# Side-chain choices for a minibinder against a PadR family regulator

The target is a DNA-binding transcriptional regulator of the PadR family, from Actinomycetes.

Target sequence: MEAQSLEGHVTELRRGSVVVACLTLLVKPTYGYVLAHRLNDAGFLVEQNTLYPLLRRLEKQGLLVSEWNTDESRPRKFYRTTPEGDHAAAALRGELDRMRAGLAALKKDNDDEPDR

The binder is a helical miniprotein of 91 residues, starting as: SSEPPLSPAEQEIMRLMRELVEIAEEIVRLPPSERGPASREFMRIFDRAMEVAEENGIDPDAVDAIVEQMVDQIFEKADEEEAEAAAEDDQ

Computed backbone of the complex, before any changes:
Amino acid sequence: MEAQSLEGHVTELRRGSVVVACLTLLVKPTYGYVLAHRLNDAGFLVEQNTLYPLLRRLEKQGLLVSEWNTDESRPRKFYRTTPEGDHAAAALRGELDRMRAGLAALKKDNDDEPDR
Amino acid sequence: SSEPPLSPAEQEIMRLMRELVEIAEEIVRLPPSERGPASREFMRIFDRAMEVAEENGIDPDAVDAIVEQMVDQIFEKADEEEAEAAAEDDQ
């Protein structure tokens, strides 16, 4: 019972972080289905029908670029970050760090409360 | 409720997309060392579909998105079928 409710909250937390996960991984060129597999292995539970629109939105925002690869193999569309995408990824990771520090500060305040 | 028929440009893009499906399925059946000519033909047909879209006011990003997802689905399905066959042999 409790595990079912907790899993839902974990899923929502992870979903809010998919953008930073994508931008972090795409420093190296990657195709969509490999990216989806790696994100899911890392616990970012993302479906393909959600991932591809996200990649295109990030590209339109200038955070990613893409290219069709024709290296005599399977034709694939590769994505990688732009300099703006790398900057955004660093900023988003910094924001996660600040959130972690804020949570630690809230816990410390509770632990430091005087006996009442 | 009736839908308008596809324009000649839309019909051409659909035909080119069906051709792309056929080529991607051919690539799946080829050994990796033999895929080059089919992969180049795929890109030629894809570039033509993009050109038709641009010339006729059809969103080329929409065409690109459909093609990207289509090839990933075809290749992922082929990989899954190969993995399933290997798993059956391991019984």

The site on the target has two neighbouring parts. A helical surface presents Tyr33, Gln48, Asn49, Tyr52, Pro53 and Arg56. Beside it, strands carry Trp68, Lys77 and Tyr79, and the stretch leading from one strand into the next includes Ser73, Arg74, Pro75 and Arg76. The site thus mixes aromatic rings with plenty of positive charge. In the starting design, binder helix 2 lies against the target's Trp68 and Pro75, while helix 3 spans both parts.

All structures and outcomes here are computed predictions, and none comes from an experiment. Each variant makes one edit to the binder and is compared with the reference, meaning the best design up to that point.

## Helix 3 against the target's tyrosines and arginines

The way I see it, Q69M is a non-event for predicted binding. Binder Gln69 rests against target Tyr52, and methionine does the same, while binder Ala65 loses touch with target Arg56. Both side chains are flexible and similar in length, which may be why either can cover the ring. The starting design remains the reference.

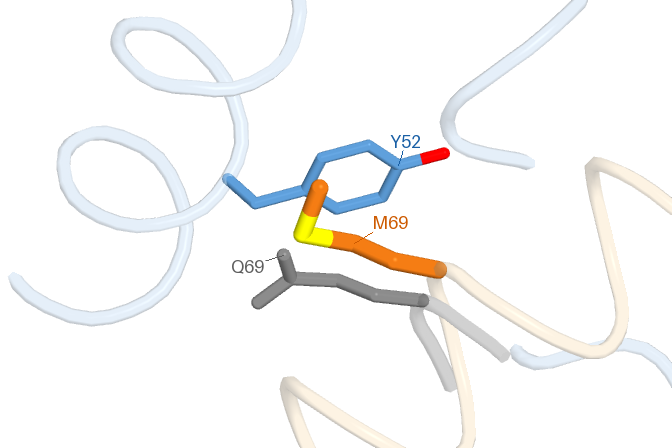
Q69M beside target Tyr52, with the old side chain in gray, the new one in orange and the target in blue. Dashes in these pictures mark polar contacts in a single prediction; the discussion ignores those that don't recur across predictions.

Think of D79E as a neutral edit for modelled binding. Binder Asp79 forms a salt bridge with target Arg74, and the longer glutamate reaches target Arg76 as well. Binder Glu82 also pairs with Arg74, but binder Asp72 gives up its bridge to Arg76. It looks as though the same arginines are simply shared out differently among the acids, and the edit is not kept.

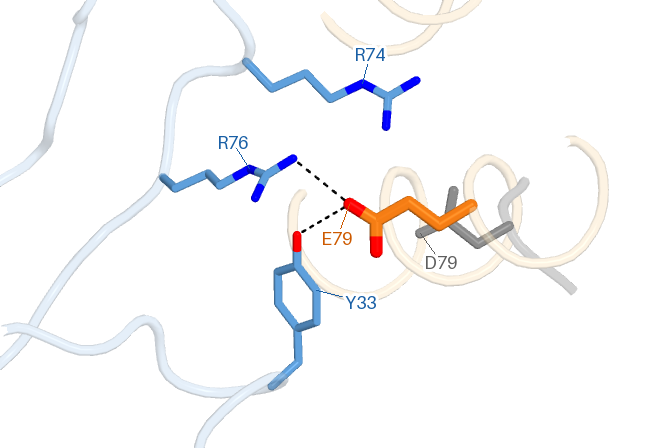
D79E with target Tyr33, Arg74 and Arg76.

Carrying E68D, the binder is predicted to bind better than the reference. Binder Glu68 lies against target Tyr52, Trp68, Lys77 and Tyr79, with a salt bridge to Arg56 and a hydrogen bond to Tyr79. Aspartate, one methylene shorter, keeps that hydrogen bond and still touches Tyr52 and Lys77, but lets go of Trp68 and Arg56.

The neighbours adjust too. Binder Ala65 moves from target Arg56 to Tyr52, binder Glu76 gains a salt bridge to target Arg76, and binder Asp64 loses its hydrogen bond to target Trp68. My inference is that a compact acid fits this crowded spot more comfortably and lets the helix settle. E68D is carried forward in the new reference.

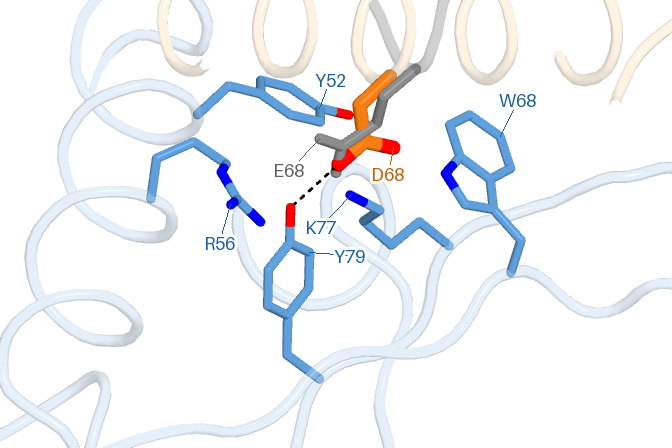
E68D among target Tyr52, Arg56, Trp68, Lys77 and Tyr79.

Versus this reference, D61P is expected to bind far worse. Binder Asp61 forms salt bridges with target Arg56 and Lys60, whereas proline only leans on Arg56. Binder Asp64 loses its hold on that arginine too, and a new bridge from binder Asp59 does not rescue the variant. Removing an acid from such a basic patch is the likely cost, though proline may also constrain the beginning of the helix.

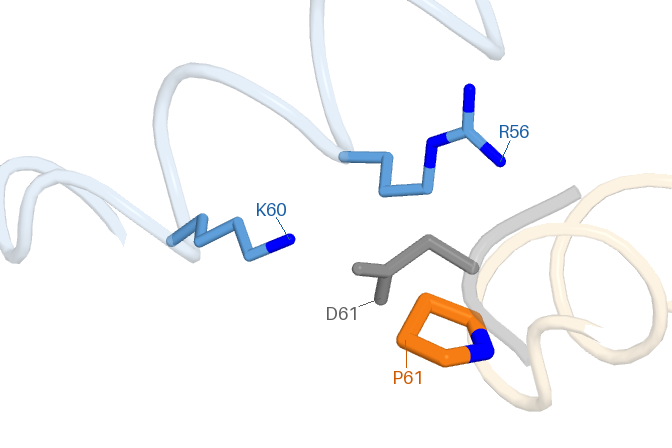
D61P facing target Arg56 and Lys60.

I read D79S as a loss for predicted binding. The salt bridge from binder Asp79 to target Arg74 disappears, and the short, neutral serine hardly reaches the arginine. New hydrogen bonds, from binder Asp72 to the backbone of target Gly32 and from binder Gln73 to target Gln48, do not make up for it. Since glutamate is tolerated here, charge seems to matter more than exact length. Asp79 stays.

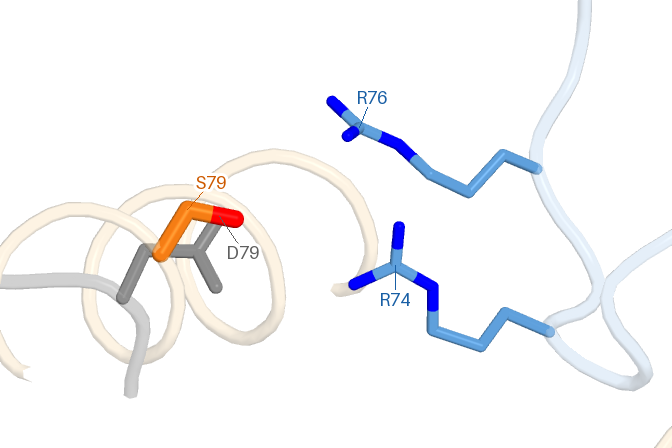
D79S near target Arg74 and Arg76.

## The surfaces around target Trp68 and Tyr52

F42L can be thought of as neutral for computed binding. Binder Phe42, on helix 2, touches target Trp68 and Pro75, while leucine makes no lasting contact with the target. Binder Ser39 also loses its hydrogen bond to the backbone of target Ser73. Meanwhile, binder Gln73, Glu76 and Asp79 gain polar contacts with target Gln48, Tyr31 and Arg76, respectively, which may offset the missing ring. The reference keeps Phe42.

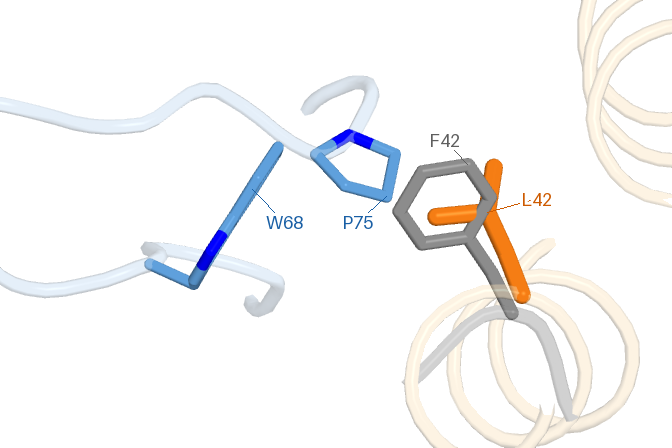
F42L next to target Trp68 and Pro75.

With Q69M, this time on top of E68D, the binder is essentially unchanged in predicted binding. Here binder Gln69 lies against target Gln48 and Tyr52 and hydrogen-bonds to Asn49. Methionine touches all of them without making that bond, and binder Gln73 picks up a hydrogen bond to target Gln48. The amide therefore appears replaceable, but the swap brings no advantage and is not kept.

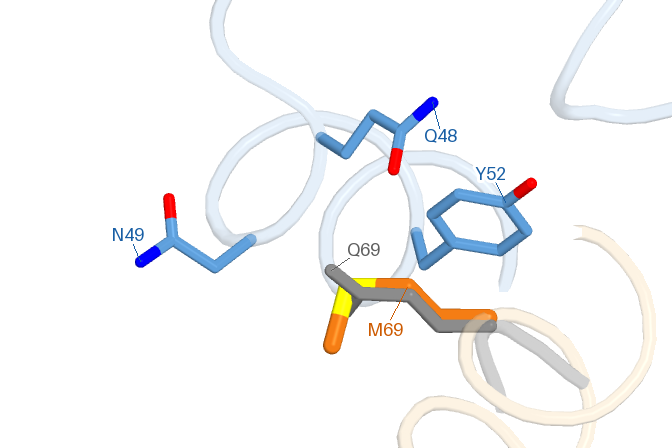
Q69M with target Gln48, Asn49 and Tyr52.

Against the reference, D72G is modelled to bind about equally well. That is surprising, because binder Asp72 nestles against target Tyr33 and Tyr52, hydrogen-bonds to the Tyr33 backbone and to Tyr52, and forms a salt bridge with Arg76. Glycine only grazes Tyr33. Contacts shift elsewhere, with binder Asp59 replacing Asp61 as a partner of target Arg56 and binder Asp64 hydrogen-bonding to target Trp68, but they do not explain why so much can be lost so cheaply. Asp72 remains in the reference.

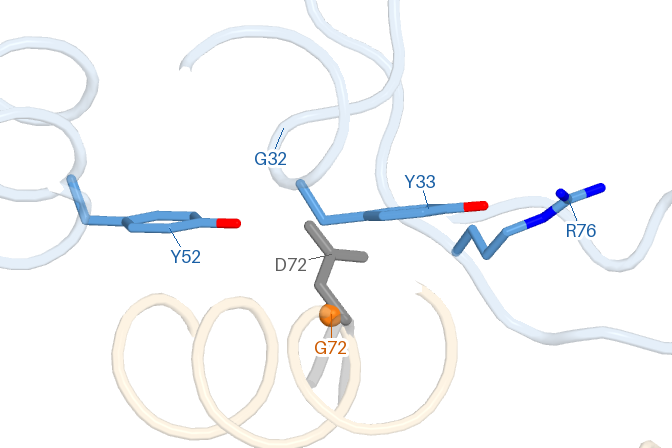
D72G amid target Gly32, Tyr33, Tyr52 and Arg76.

As I see it, M43P is a large loss for predicted binding. Binder Met43 contacts target Trp68 and Thr70, and proline retains only Thr70. Over on helix 3, binder Asp72 and Glu76 lose their salt bridges to target Arg76, although Asp79 gains one. Proline lacks the backbone NH that a helix uses for hydrogen bonding, so it probably distorts helix 2 as well as taking a nonpolar partner away from the tryptophan.

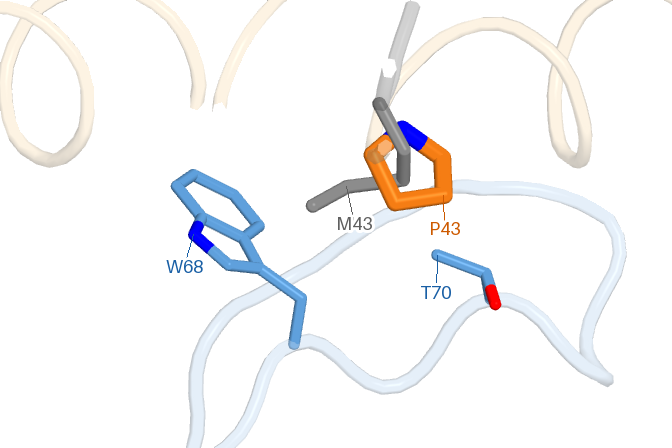
M43P beside target Trp68 and Thr70.

Think of D72E as a severe downgrade to expected binding. Binder Asp72 has its carboxylate placed among the target's Tyr33 backbone, Tyr52 and Arg76. With glutamate, the binder cannot be placed on the target with any confidence, so there are no new contacts to interpret. The extra methylene may be hard to fit so near the target's backbone, but that is a guess. Keeping the charge is evidently not enough.

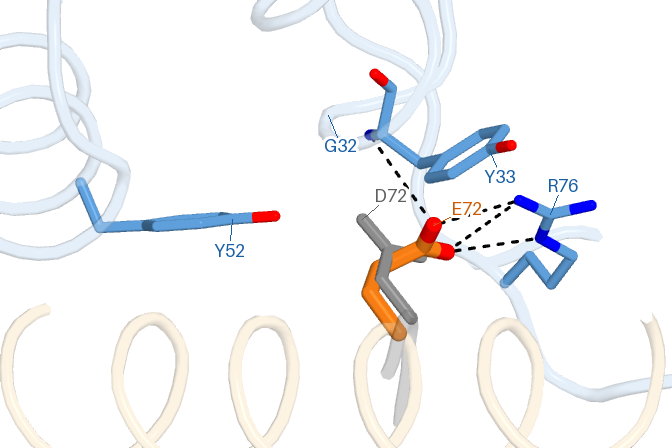
The site of D72E, with target Gly32, Tyr33, Tyr52 and Arg76.

Carrying F46M, the binder is strongly impaired in modelled binding relative to the reference. Binder Phe46 sits against target Trp68, which methionine only brushes. Binder Asp64 and Asp68 gain contacts with the tryptophan, yet these polar groups seem a poor substitute. A broad, rigid ring probably covers the indole in a way that a thin, flexible chain cannot, even though both are hydrophobic.

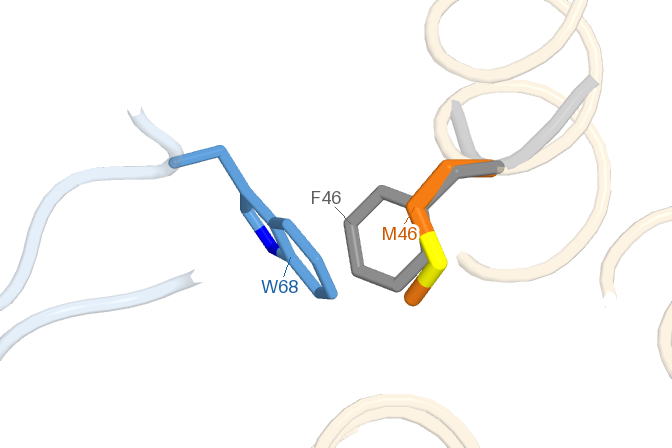
F46M next to target Trp68.

Versus the reference, F42Y is predicted to bind far worse. Tyrosine touches target Trp68 and Pro75 just as binder Phe42 does, so its own contacts do not explain the result. The losses are elsewhere: binder Ile27, Val67 and Asp68 come away from target Arg74, Trp68 and Lys77, respectively. Given that the smaller leucine is tolerated, I suspect the added hydroxyl is too bulky or too polar for this spot and disturbs the surrounding fit.

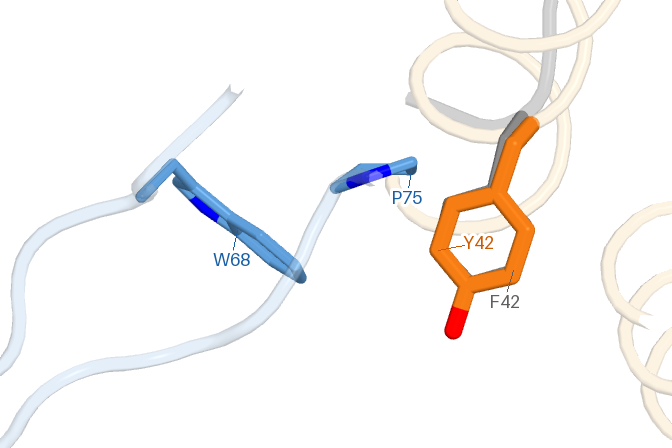
F42Y with target Trp68 and Pro75.

To my eye, D72A is a major loss for computed binding. Alanine still touches target Tyr33, but the hydrogen bonds and salt bridge of binder Asp72 are gone. Binder Ile27 also leaves target Arg74, and binder Ser39 loses its bond to the target Ser73 backbone.

It is tempting to blame the missing carboxylate, but glycine lacks it too and is neutral. Perhaps having no side chain permits an adjustment that a methyl group blocks, though the contacts do not settle this. The reference still carries only E68D.

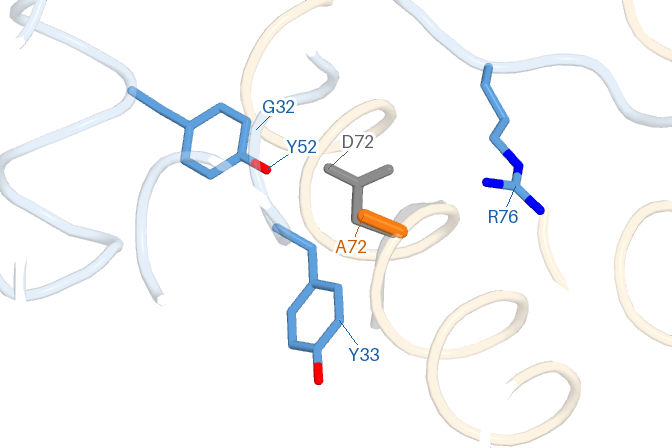
D72A among target Gly32, Tyr33, Tyr52 and Arg76.

## The target's loop, its helical surface and the periphery

Think of F75Y as an upgrade to predicted binding. Binder Phe75 lies along target Arg74, Pro75 and Arg76. Tyrosine preserves that packing and adds a hydrogen bond to the Pro75 backbone, while the old bond from the binder's backbone to Arg74 drops out. Binder Ser39 and Met43 now touch target Pro75 in place of Ile27, and binder Asp72 gains a hydrogen bond to the backbone of target Gly32.

The same substitution fares badly at binder position 42, where it makes no hydrogen bond to the target. The likely difference is that here the hydroxyl finds a partner in the loop's backbone. F75Y joins E68D in the reference.

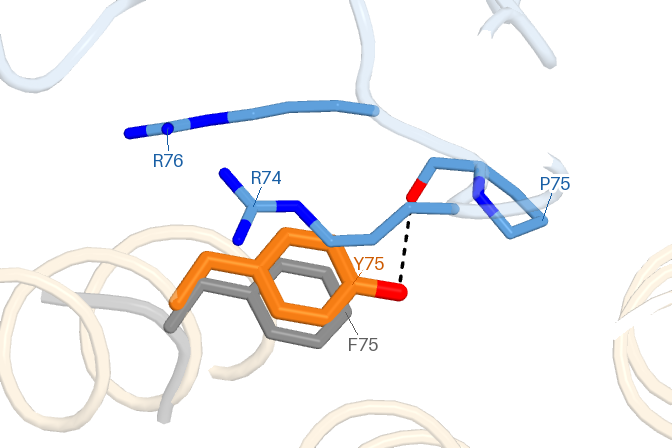
F75Y alongside target Arg74, Pro75 and Arg76.

With Q69F, the binder is expected to bind much more weakly than the new reference. Phenylalanine keeps the contacts of binder Gln69 with target Gln48 and Tyr52, but loses the hydrogen bond to Asn49. Methionine gives up that bond without penalty, so the ring's bulk and rigidity are the more plausible problem. In keeping with a displaced helix, binder Ala65 leaves target Pro53 and binder Asp72 loses its bond to target Gly32. Binder Arg35 also ends up near the like-charged target Arg74.

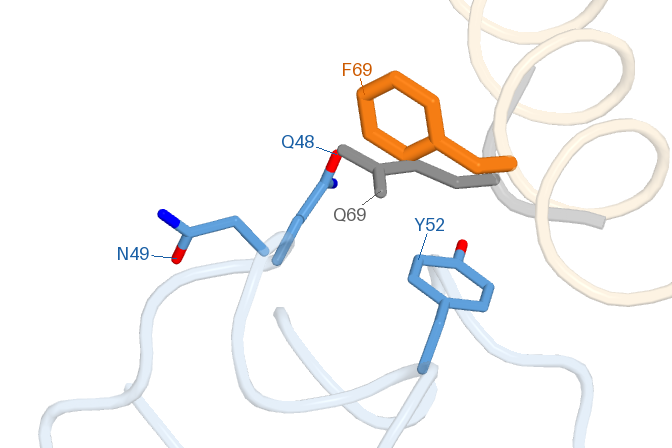
Q69F facing target Gln48, Asn49 and Tyr52.

Compared with the reference, Q91Y binds about equally well in the prediction. Position 91 is the binder's C-terminus, and neither glutamine nor tyrosine makes a persistent contact from there. An aromatic ring presumably has little to offer without a surface to lie on, and the edit is not kept.

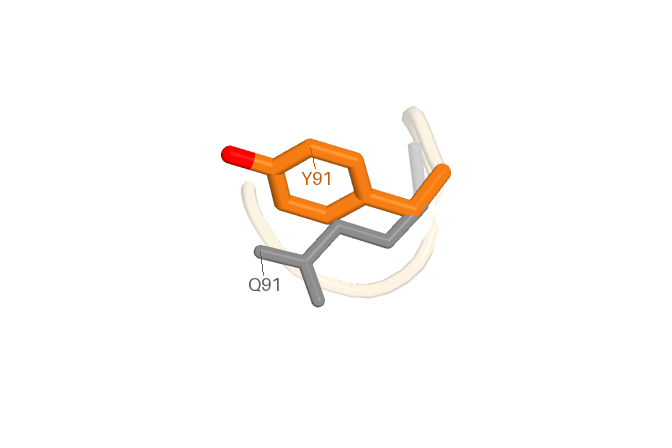
Q91Y, with no target residue near enough to be drawn.

The way I see it, P32F is a loss for modelled binding. Binder Pro32, at the start of helix 2, scarcely meets target Glu72. Phenylalanine makes fuller contact with it, while binder Ala65 loses touch with target Pro53. A charged loop residue is a poor partner for a hydrophobic ring, and proline often suits the first turn of a helix, so either factor could outweigh the added contact.

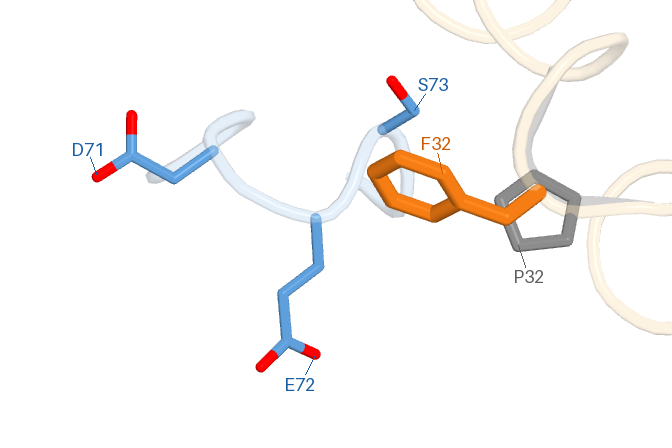
P32F near target Asp71, Glu72 and Ser73.

Consider D61Q a steep downgrade to predicted binding. Binder Asp61 forms a salt bridge with target Arg56, whereas glutamine makes only glancing contact. Binder Asp64 also loses Arg56, binder Ala65 leaves target Tyr52, and binder Asp59 again pairs with the arginine to no avail. Glutamine is comfortable in helices yet fares badly, as proline does, which points to the lost negative charge as the shared cause.

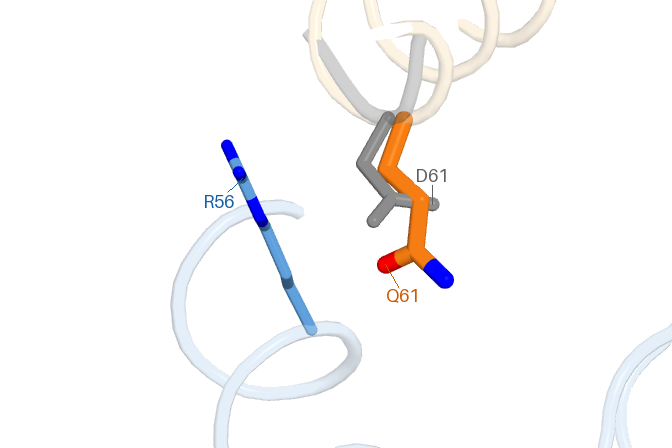
D61Q beside target Arg56, with the old binder laid onto the new pose.

Carrying A65M, the binder is impaired in computed binding relative to the reference. Binder Ala65 fits against target Tyr52 and Pro53, and methionine touches the same residues. Nearby, binder Asp61 loses its salt bridge to target Arg56 and contacts Lys60, binder Asp64 no longer rests on Arg56, and binder Asp59 pairs with it. The larger side chain seems to disturb the acids around that arginine without finding a new partner of its own. Ala65 stays.

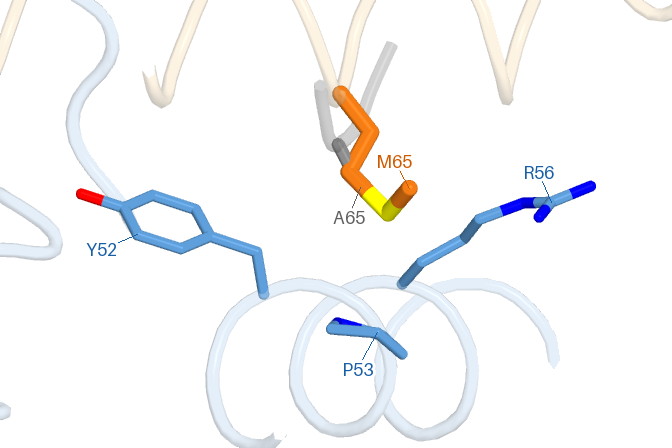
A65M with target Tyr52, Pro53 and Arg56.

## The interface as a whole

The best design carries E68D and F75Y. It is predicted to bind far better than the starting design, and its interface is modelled with confidence.

Final sequence: SSEPPLSPAEQEIMRLMRELVEIAEEIVRLPPSERGPASREFMRIFDRAMEVAEENGIDPDAVDAIVDQMVDQIYEKADEEEAEAAAEDDQ

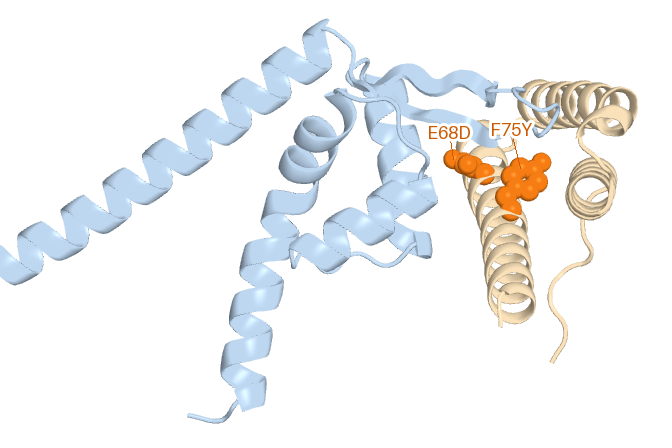
The final complex, with the target in pale blue, the binder in pale orange and the side chains changed by E68D and F75Y as orange spheres.

The predictions favor a binder that lines helix 3 with acids facing the target's basic residues. Binder Asp61 and Asp64 engage target Arg56, with Asp64 also reaching Lys77. Binder Asp72 and Glu76 engage target Arg76, and binder Asp79 engages target Arg74. Length matters in the middle of this row, where aspartate is preferred to glutamate at binder positions 68 and 72, while either acid serves at 79. The tolerance of glycine at 72 remains unexplained.

They also favor nonpolar cover for target Trp68, supplied by binder Phe42, Met43, Phe46 and Val67. Position 46 prefers its ring to methionine, whereas 42 accepts leucine. Against the target's loop, tyrosine at binder position 75 offers both a ring and a hydrogen bond to the backbone. Next to target Tyr52, the favored choices are a small residue at binder position 65 and a flexible one, glutamine or methionine, at 69.

On the binder, the predictions argue against removing the charge at 61 or 79, putting proline at 43, adding a hydroxyl to the ring at 42, using alanine or glutamate at 72, and adding bulk at 32, 65 or 69.